Interviewer: The target is the putative nuclear movement protein nudC from Entamoeba: MGDRWKPSPYVQYGYTEERYKWTQTPDDVTLTITLPDANLNTKTDLKVTIKSFTFELKIKDEVYIGGELEHGINVDESTWTRDGKTIEVIFAKGMKTHGEGEGCWWGCVIKGAHVIDIKRMESTKYLDDSLLKKLAEKDKDDEKEKEKKKNGDDEDEDEEEDE

The starting design is an 89-residue minibinder: SREEAIRRYLEAIEELSRKVGDEEIEEQVRYGVKEVRKYGARVSSLARLQRLLEVAAGAASPDLKRFLKENIAEQIARIIKYGRMRAAQ

The predicted pose of the binder on its target:
């Protein structure tokens, strides 16, 4: 078996933009934003807006990062927090109910930004629902074949190891 | 309700972790369930954890269990992180 499913060094799950970086899993997108000033007051200076197809961070009433999201999100399950100079946002993917391979992957967060190549998101690090179903079906099929042999289809071909 | 759905998933997750028969997975699930009871979780994230554990618990192959083990650990870590972020908001 070896390491055939280890991630390719060329597979990108996200990208680093000027004002934020992002990565993703089959279920969510994590957006990491570095604020220009650590002394900004969260309650008075920052306004985070998360809507089904929109994200916006305003700093002192000026848009710092914002625009239309590439895909829809589940707003009620999306969240953000601040730690020092860093804002972390989690977008809950709205399309994960399908669980299909490249259908769950985002090429960018905000439309118009750099677009990564999602056709190579076949890393075993993130087993999506489609792969899980295939693995479960194969494991069941293998067990059926094992049971079939055990129940006498190979009665004259008994091969015991000497222990 | 969301709270009832979470409770049902946690019960299933705990039972399935015992069926998997891997001490590390059982310990990770125990810790994760404790964190979810305290901080909450996305229902969809728990559903995925349950599915990963179902496949692992039903697997005859040690290779399949080992292969799933990293995904289970990562899913638990993501669930915990989300709950902590939500609580801090």
């Amino acid at each position: 078996m070896g390491d055939r499913w280890k991630p390719s060094p060329y597979v990108q799950y996200g990208y680093t933009e000027e004002r934020y970086k992002w990565t993703q899993t089959p279920d969510d997108v994590t957006l990491t934003i570095t604020l220009p000033d650590a002394n900004l007051n969260t309650k008075t200076d920052l306004k985070v807006t998360i809507k089904s197809f929109t994200f916006e961070l305003k700093i002192k009433d000026e848009v710092y990062i914002g625009g239309e999201l590439e895909h829809g999100i589940n707003v009620d399950e999306s969240t953000w927090t601040r730690d020092g100079k860093t804002i972390e946002v989690i977008f809950a993917k709205g399309m994960k109910t399908h669980g299909e391979g490249e259908g769950c992957w985002w090429g960018c967060v905000i439309k118009g930004a750099h677009v990564i190549d999602i056709k190579r998101m076949e890393s075993t690090k993130y087993l999506d629902d489609s792969l899980l179903k295939k693995l479960a079906e194969k494991d069941k099929d293998d067990e059926k074949e094992k049971e079939k042999k055990k129940n006498g289809d190979d009665e004259d071909e008994d091969e015991e190891e000497d222990e | 309700s969301r709270e009832e759905a979470i409770r049902r998933y946690l019960e299933a997750i705990e039972e399935l972790s015992r069926k998997v028969g891997d001490e590390e997975i059982e310990e990770q699930v125990r810790y994760g369930v404790k964190e979810v009871r305290k901080y909450g979780a996305r229902v969809s994230s728990l559903a995925r954890l349950q599915r990963l554990l179902e496949v692992a618990a039903g697997a005859a192959s040690p290779d399949l269990k080992r292969f799933l083990k990293e995904n289970i650990a990562e899913q638990i870590a993501r669930i915990i992180k989300y709950g902590r972020m939500r609580a801090a908001q």

Where do they meet?

Designer: Every structure and outcome here is computed rather than measured. The binder's fourth helix lies across target strands carrying T25, T79, E88 and I90, near the acidic D28 and E77. Its third and fourth helices also meet a hydrophobic patch formed by target W5, L127, L132 and L135.

Interviewer: The first round changes binder R to F at position 42 and E to W at position 74. R42, in a loop, touches target E77 and forms a salt bridge with D28; E74, in helix 4, hydrogen-bonds to target Y126. How would you characterise the outcome?

Designer: Impaired binding is predicted, so the starting design remains the incumbent, our best so far. F42 rests against target E77, I90 and A92, and W74 against S8 and P9. Losing the polar contacts may outweigh the new packing, but neither change can be blamed alone.

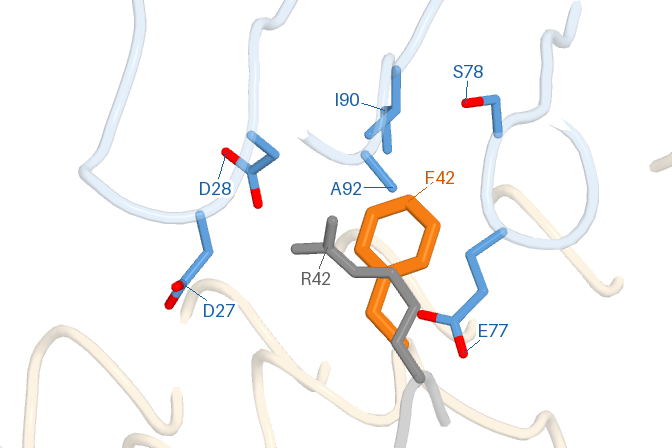
R to F at position 42, with the old side chain gray, the new one orange, and target residues including D28, E77 and I90 blue. Here and below, any dashes link polar atoms that lie close in one sampled model; a bond that most other predictions lack is treated as absent in the text.

Interviewer: Binder V43, in helix 3, hydrogen-bonds through its backbone to target E77. Is binding gained or reduced with V to K at position 43?

Designer: Neither; predicted binding is about unchanged, and valine stays. The lysine only grazes E77, while binder R42 switches its salt bridge from target D28 to E77. The added charge seems to find no firm partner.

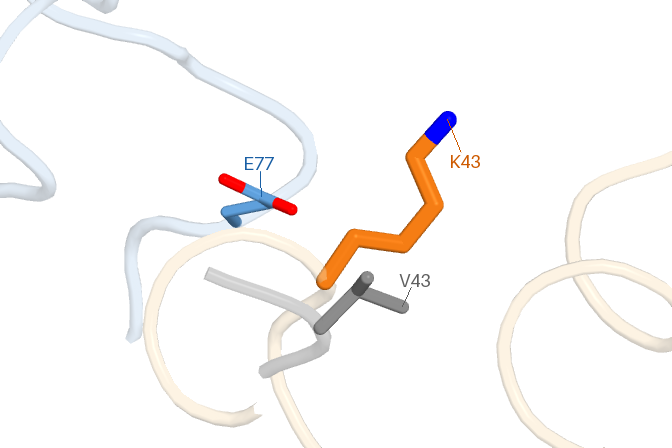
V to K at position 43, beside target E77.

Interviewer: Binder F67, in helix 4, sits against target W5 and L127. Is F to Y at position 67 harmful or helpful to the complex?

Designer: Helpful, by prediction, and it joins the incumbent. Tyrosine keeps both contacts, reaches target P7 and hydrogen-bonds to the backbone of T124. The ring probably preserves the hydrophobic fit while the hydroxyl adds a polar anchor at its edge.

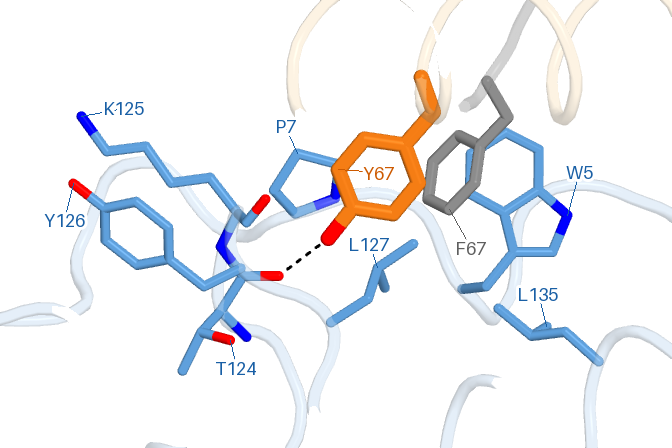
F to Y at position 67, with target W5, P7, T124 and L127.

Interviewer: Binder R42 now pairs with target D28 and E77, bonds to the D27 backbone and touches A92. I'm curious whether R to W at position 42 holds the target more firmly than the incumbent does.

Designer: No, far less firmly in the prediction, so arginine stays. No reliable bound arrangement emerges, leaving no new contacts to interpret. Tryptophan may be too bulky and rigid here.

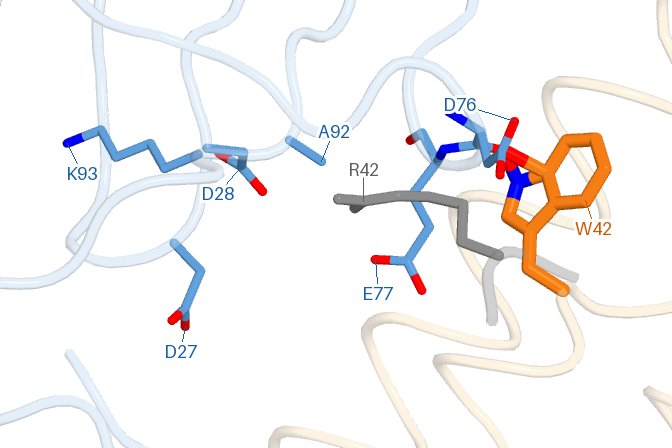
R to W at position 42, with target D27, D28, E77 and A92.

Interviewer: Binder loop residue A60 touches target E143 and bonds through its backbone to D139. Does A to V at position 60 sacrifice binding strength?

Designer: No, predicted strength is roughly preserved, and the incumbent keeps alanine. Valine makes the same contacts. A backbone hydrogen bond needs no particular side chain, which may explain the tolerance.

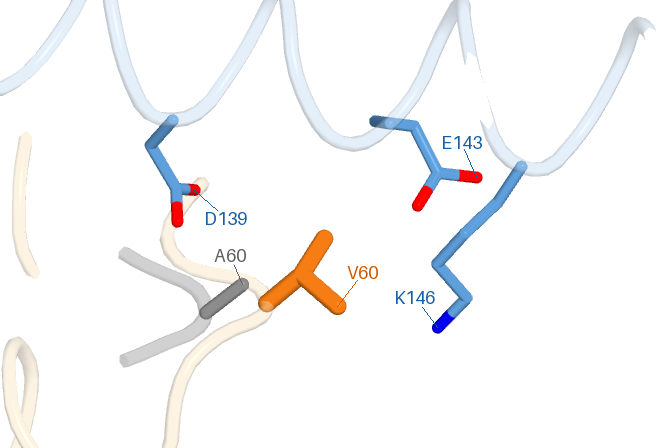
A to V at position 60, with target D139 and E143.

Interviewer: Next come R to Y at position 48 and Y to M at position 67. Binder R48, in helix 3, touches target P26, pairs with D27 and bonds to the L127 backbone; binder Y67 contacts target W5, P7, T124 and L127. Does this cost us anything?

Designer: Yes, much predicted binding is lost, and both are dropped. Y48 keeps the backbone bond but loses the salt bridge, while M67 touches only target L127. Either the missing charge or the missing ring could be responsible, or both.

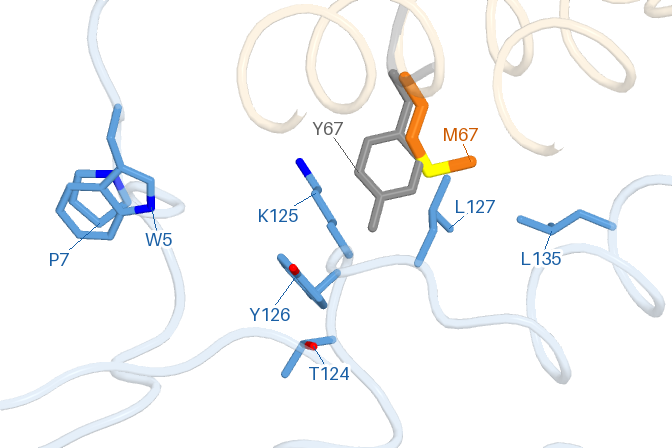
Y to M at position 67, with target W5, P7, T124 and L127.

Interviewer: Binder loop residues A59 and S61 only brush target D139. Characterise the outcome of A to N at position 59 with S to H at position 61.

Designer: Severely impaired binding is predicted, and neither is kept. The binder has no dependable placement. Such faint original contacts don't explain that, though the pair might disturb the loop's shape.

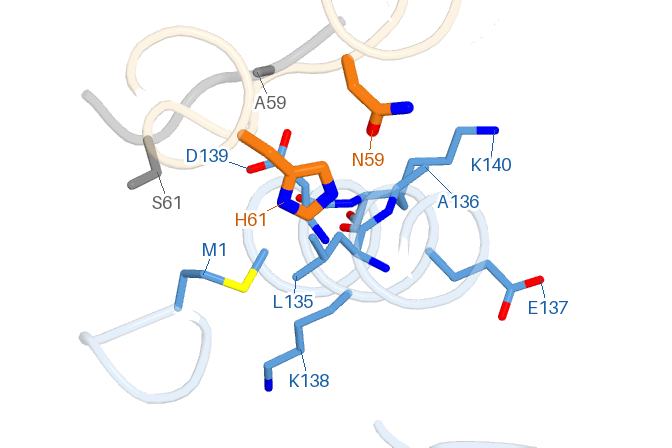
A to N at position 59 and S to H at position 61, overlaid on the earlier design's pose near target L135, K138 and D139.

Interviewer: Binder R78, in helix 4, lies against target T25 and forms a salt bridge with D28. Is binding gained or reduced with R to T at position 78?

Designer: Reduced, the prediction says, so the incumbent stands. Threonine scarcely reaches D28. A new salt bridge between binder E74 and target K125 apparently cannot make up for losing arginine's length and charge.

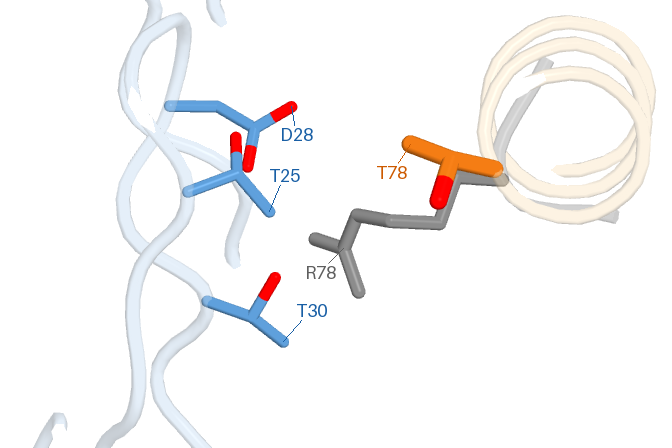
R to T at position 78, with target T25, D28 and T30.

Interviewer: Binder M85, also in helix 4, spreads over target T79, W80, T81, E88 and I90. Is M to H at position 85 harmful or helpful?

Designer: Harmful to the modelled complex, so methionine stays. Histidine keeps those neighbours and even adds a hydrogen bond to E88, so the contacts don't explain the loss. Perhaps a flexible, nonpolar chain suits this strand surface better than a polar ring that must shed water.

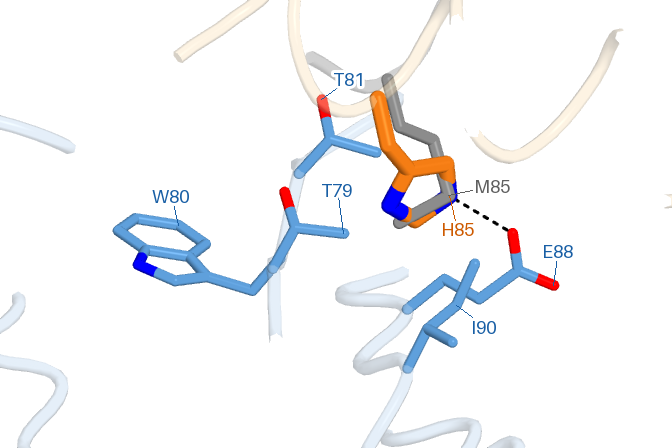
M to H at position 85, with target T79, T81, E88 and I90.

Interviewer: Back to binder R78 and its target partners T25 and D28. I wonder whether R to N at position 78 leaves the target more firmly bound.

Designer: No, less firmly, as computed, and it is set aside. Asparagine makes only glancing contact with T25 and no salt bridge. Like threonine it is short and neutral, which suggests that reach, charge or both matter.

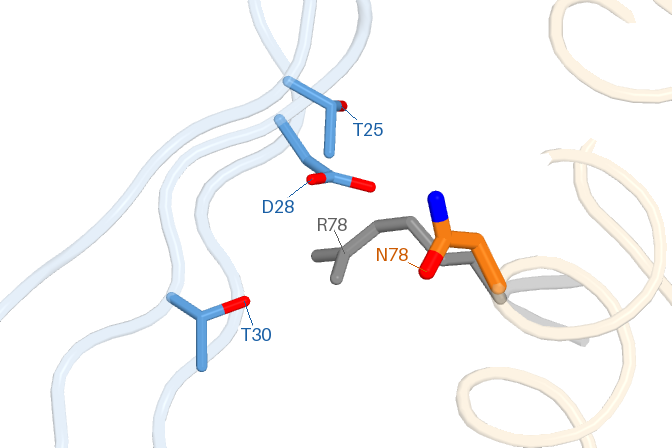
R to N at position 78, with target T25, D28 and T30.

Interviewer: Binder A88, at the end of helix 4, hardly meets target T81. Does A to N at position 88 sacrifice strength?

Designer: Yes, a great deal of predicted strength, so alanine remains. No trustworthy complex emerges, and the old contact offers little explanation. One possibility is that asparagine, a poorer helix former, frays this end.

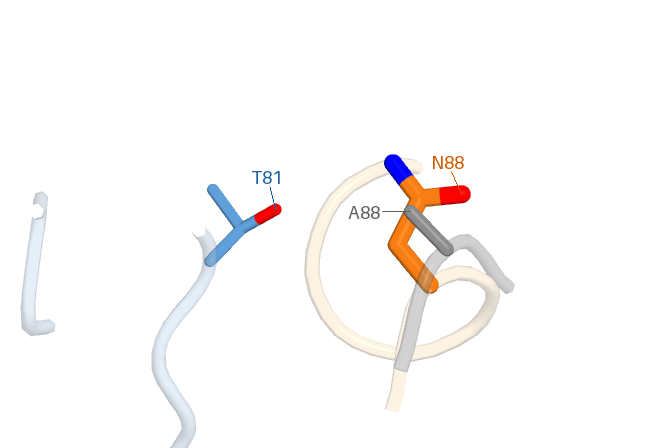
A to N at position 88, beside target T81.

Interviewer: Binder K81, in helix 4, forms a salt bridge with target E88. Does K to V at position 81 cost us anything?

Designer: Yes, the expected loss of binding is large, and lysine stays. The binder's position becomes uncertain. Valine cannot pair with the glutamate, and its branching close to the backbone may also strain the helix.

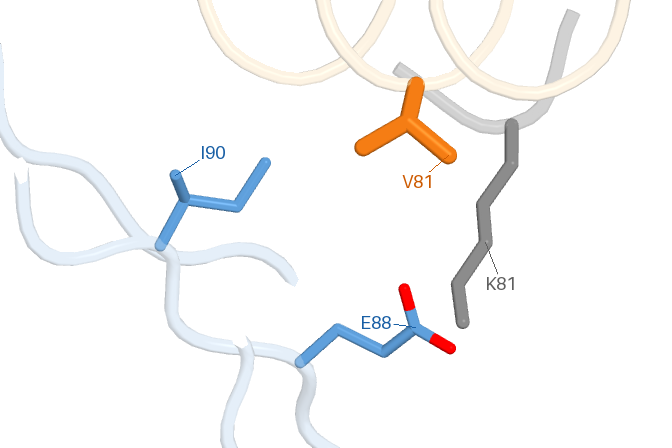
K to V at position 81, with target E88 and I90.

Interviewer: Then characterise K to L at position 81, which replaces that same partner of target E88.

Designer: Impaired binding is predicted against the incumbent, so it is dropped too. Leucine finds no lasting contact with the target. It suits helices better than valine, perhaps explaining the smaller loss, but both results point to the salt bridge mattering.

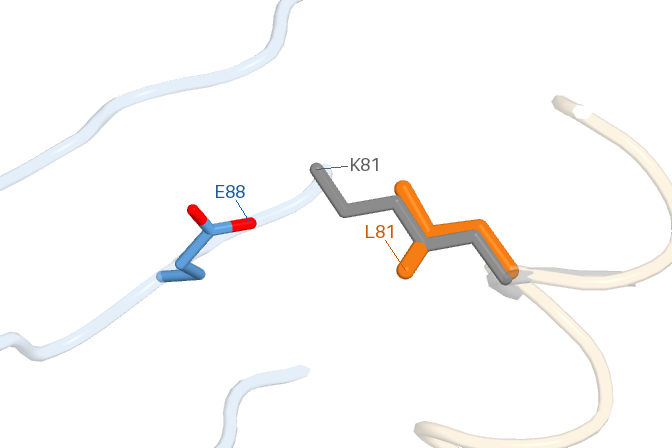
K to L at position 81, beside target E88.

Interviewer: Binder R42 still contacts target D27, D28, E77 and A92. Is binding gained or reduced with R to K at position 42?

Designer: Neither; computed binding is about the same, and the incumbent is unchanged. Lysine touches all those residues and keeps the D28 salt bridge, though not the one to E77. Another long, flexible side chain seems an adequate substitute.

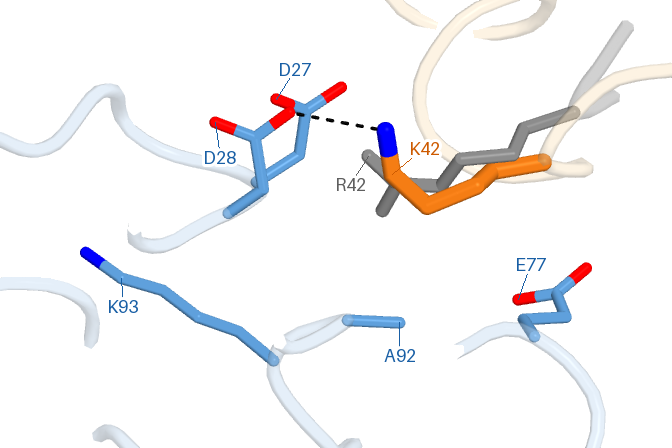
R to K at position 42, with target D27, D28, E77 and A92.

Interviewer: Binder Y82, in helix 4, nestles against target E77, T79 and I90 and hydrogen-bonds to the E77 backbone. Is Y to F at position 82 harmful or helpful?

Designer: Very harmful, by prediction, so tyrosine stays. No convincing binding arrangement remains. Since only the hydroxyl is removed, its hydrogen bonding probably helps locate this helix on the target.

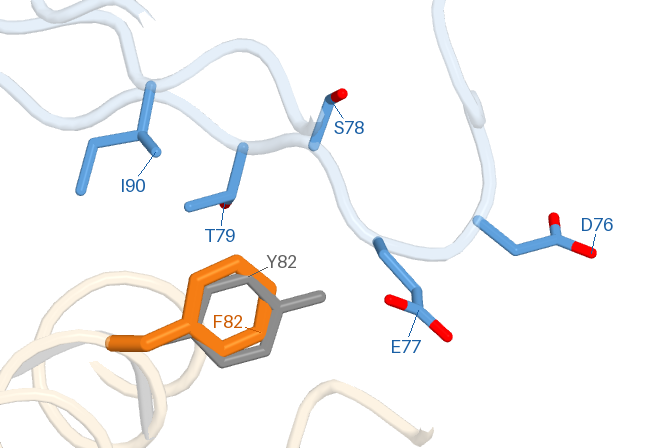
Y to F at position 82, with target E77, T79 and I90.

Interviewer: Binder S45, early in helix 3, has no consistent target contact. I'm curious whether S to P at position 45 gives a firmer hold than the incumbent's.

Designer: Yes, a firmer predicted hold, and it is carried forward. Proline rests against target D27, and binder S44 gains a hydrogen bond to that aspartate. Proline is often tolerated in a helix's first turn, and its rigidity may steady this stretch against the target.

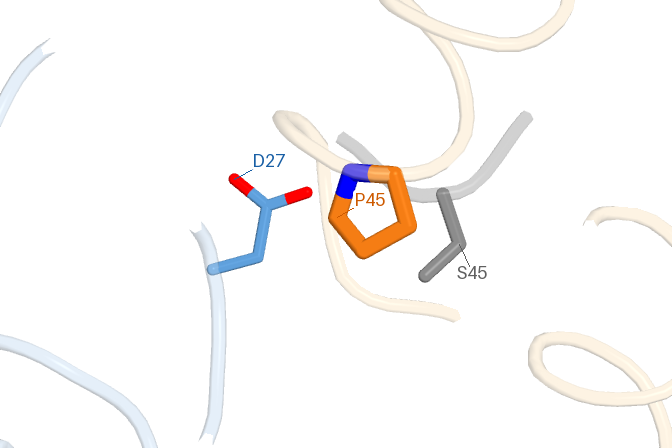
S to P at position 45, beside target D27.

Interviewer: Now take R to M at position 42 with N to H at position 71. Binder R42 bonds to the target's D27 backbone, pairs with E77 and touches A92; binder N71, in helix 4, touches target L127. Is strength sacrificed?

Designer: No, predicted strength improves, and both enter the incumbent. M42 settles on target I90 and A92, while H71 keeps the L127 contact and hydrogen-bonds to the target's K125 backbone. Binder V43 also regains its backbone bond to target E77. Flexible hydrophobic packing may replace arginine's polar contacts, but the round cannot separate the two changes.

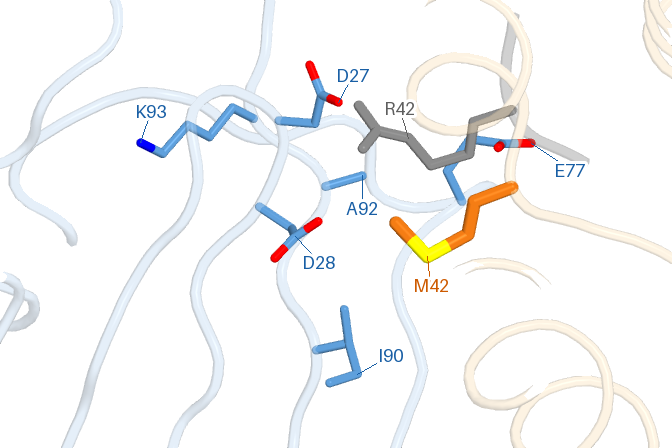
R to M at position 42, with target E77, I90 and A92.

Interviewer: Which design is best overall?

Designer: The one combining M42, P45, Y67 and H71. Its predicted binding is far better than the starting design's, and its interface is modelled with confidence: SREEAIRRYLEAIEELSRKVGDEEIEEQVRYGVKEVRKYGAMVSPLARLQRLLEVAAGAASPDLKRYLKEHIAEQIARIIKYGRMRAAQ

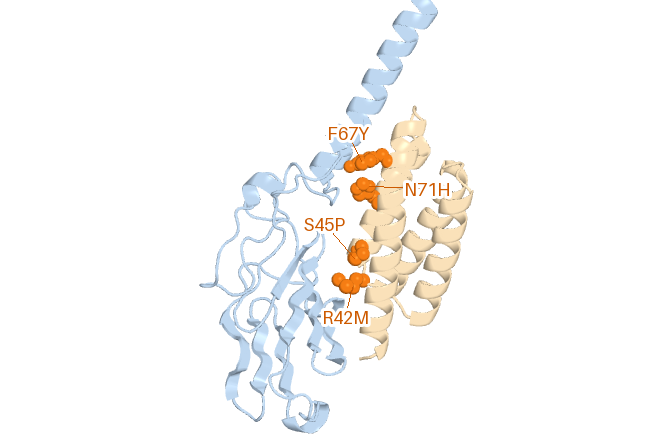
The whole final complex, with the target pale blue, the binder pale orange and side chains that differ from the start as orange spheres.

Interviewer: What does this target want from a binder?

Designer: Along the target's strands, the predictions favor a helix presenting long, positive R78 near target T25, K81 paired with target E88, hydroxyl-bearing Y82, and flexible, nonpolar M85. At the hydrophobic patch they favor tyrosine at 67, against target W5, L127 and L135. Both tyrosines still hydrogen-bond in the final model, though to different target partners: Y82 to D28, and Y67 to the W5 backbone.

Helix 3 sets R48 and R51 against the target's aspartates and L52 and V55 against its leucines, though none of these is varied alone. The predictions also favor proline at 45, and methionine at 42 together with histidine at 71. They disfavor tryptophan at 42, short neutral residues at 78, aliphatic residues at 81, phenylalanine at 82, histidine at 85 and asparagine at 88. They likewise argue against F42 with W74, Y48 with M67, and N59 with H61, each judged only as a pair.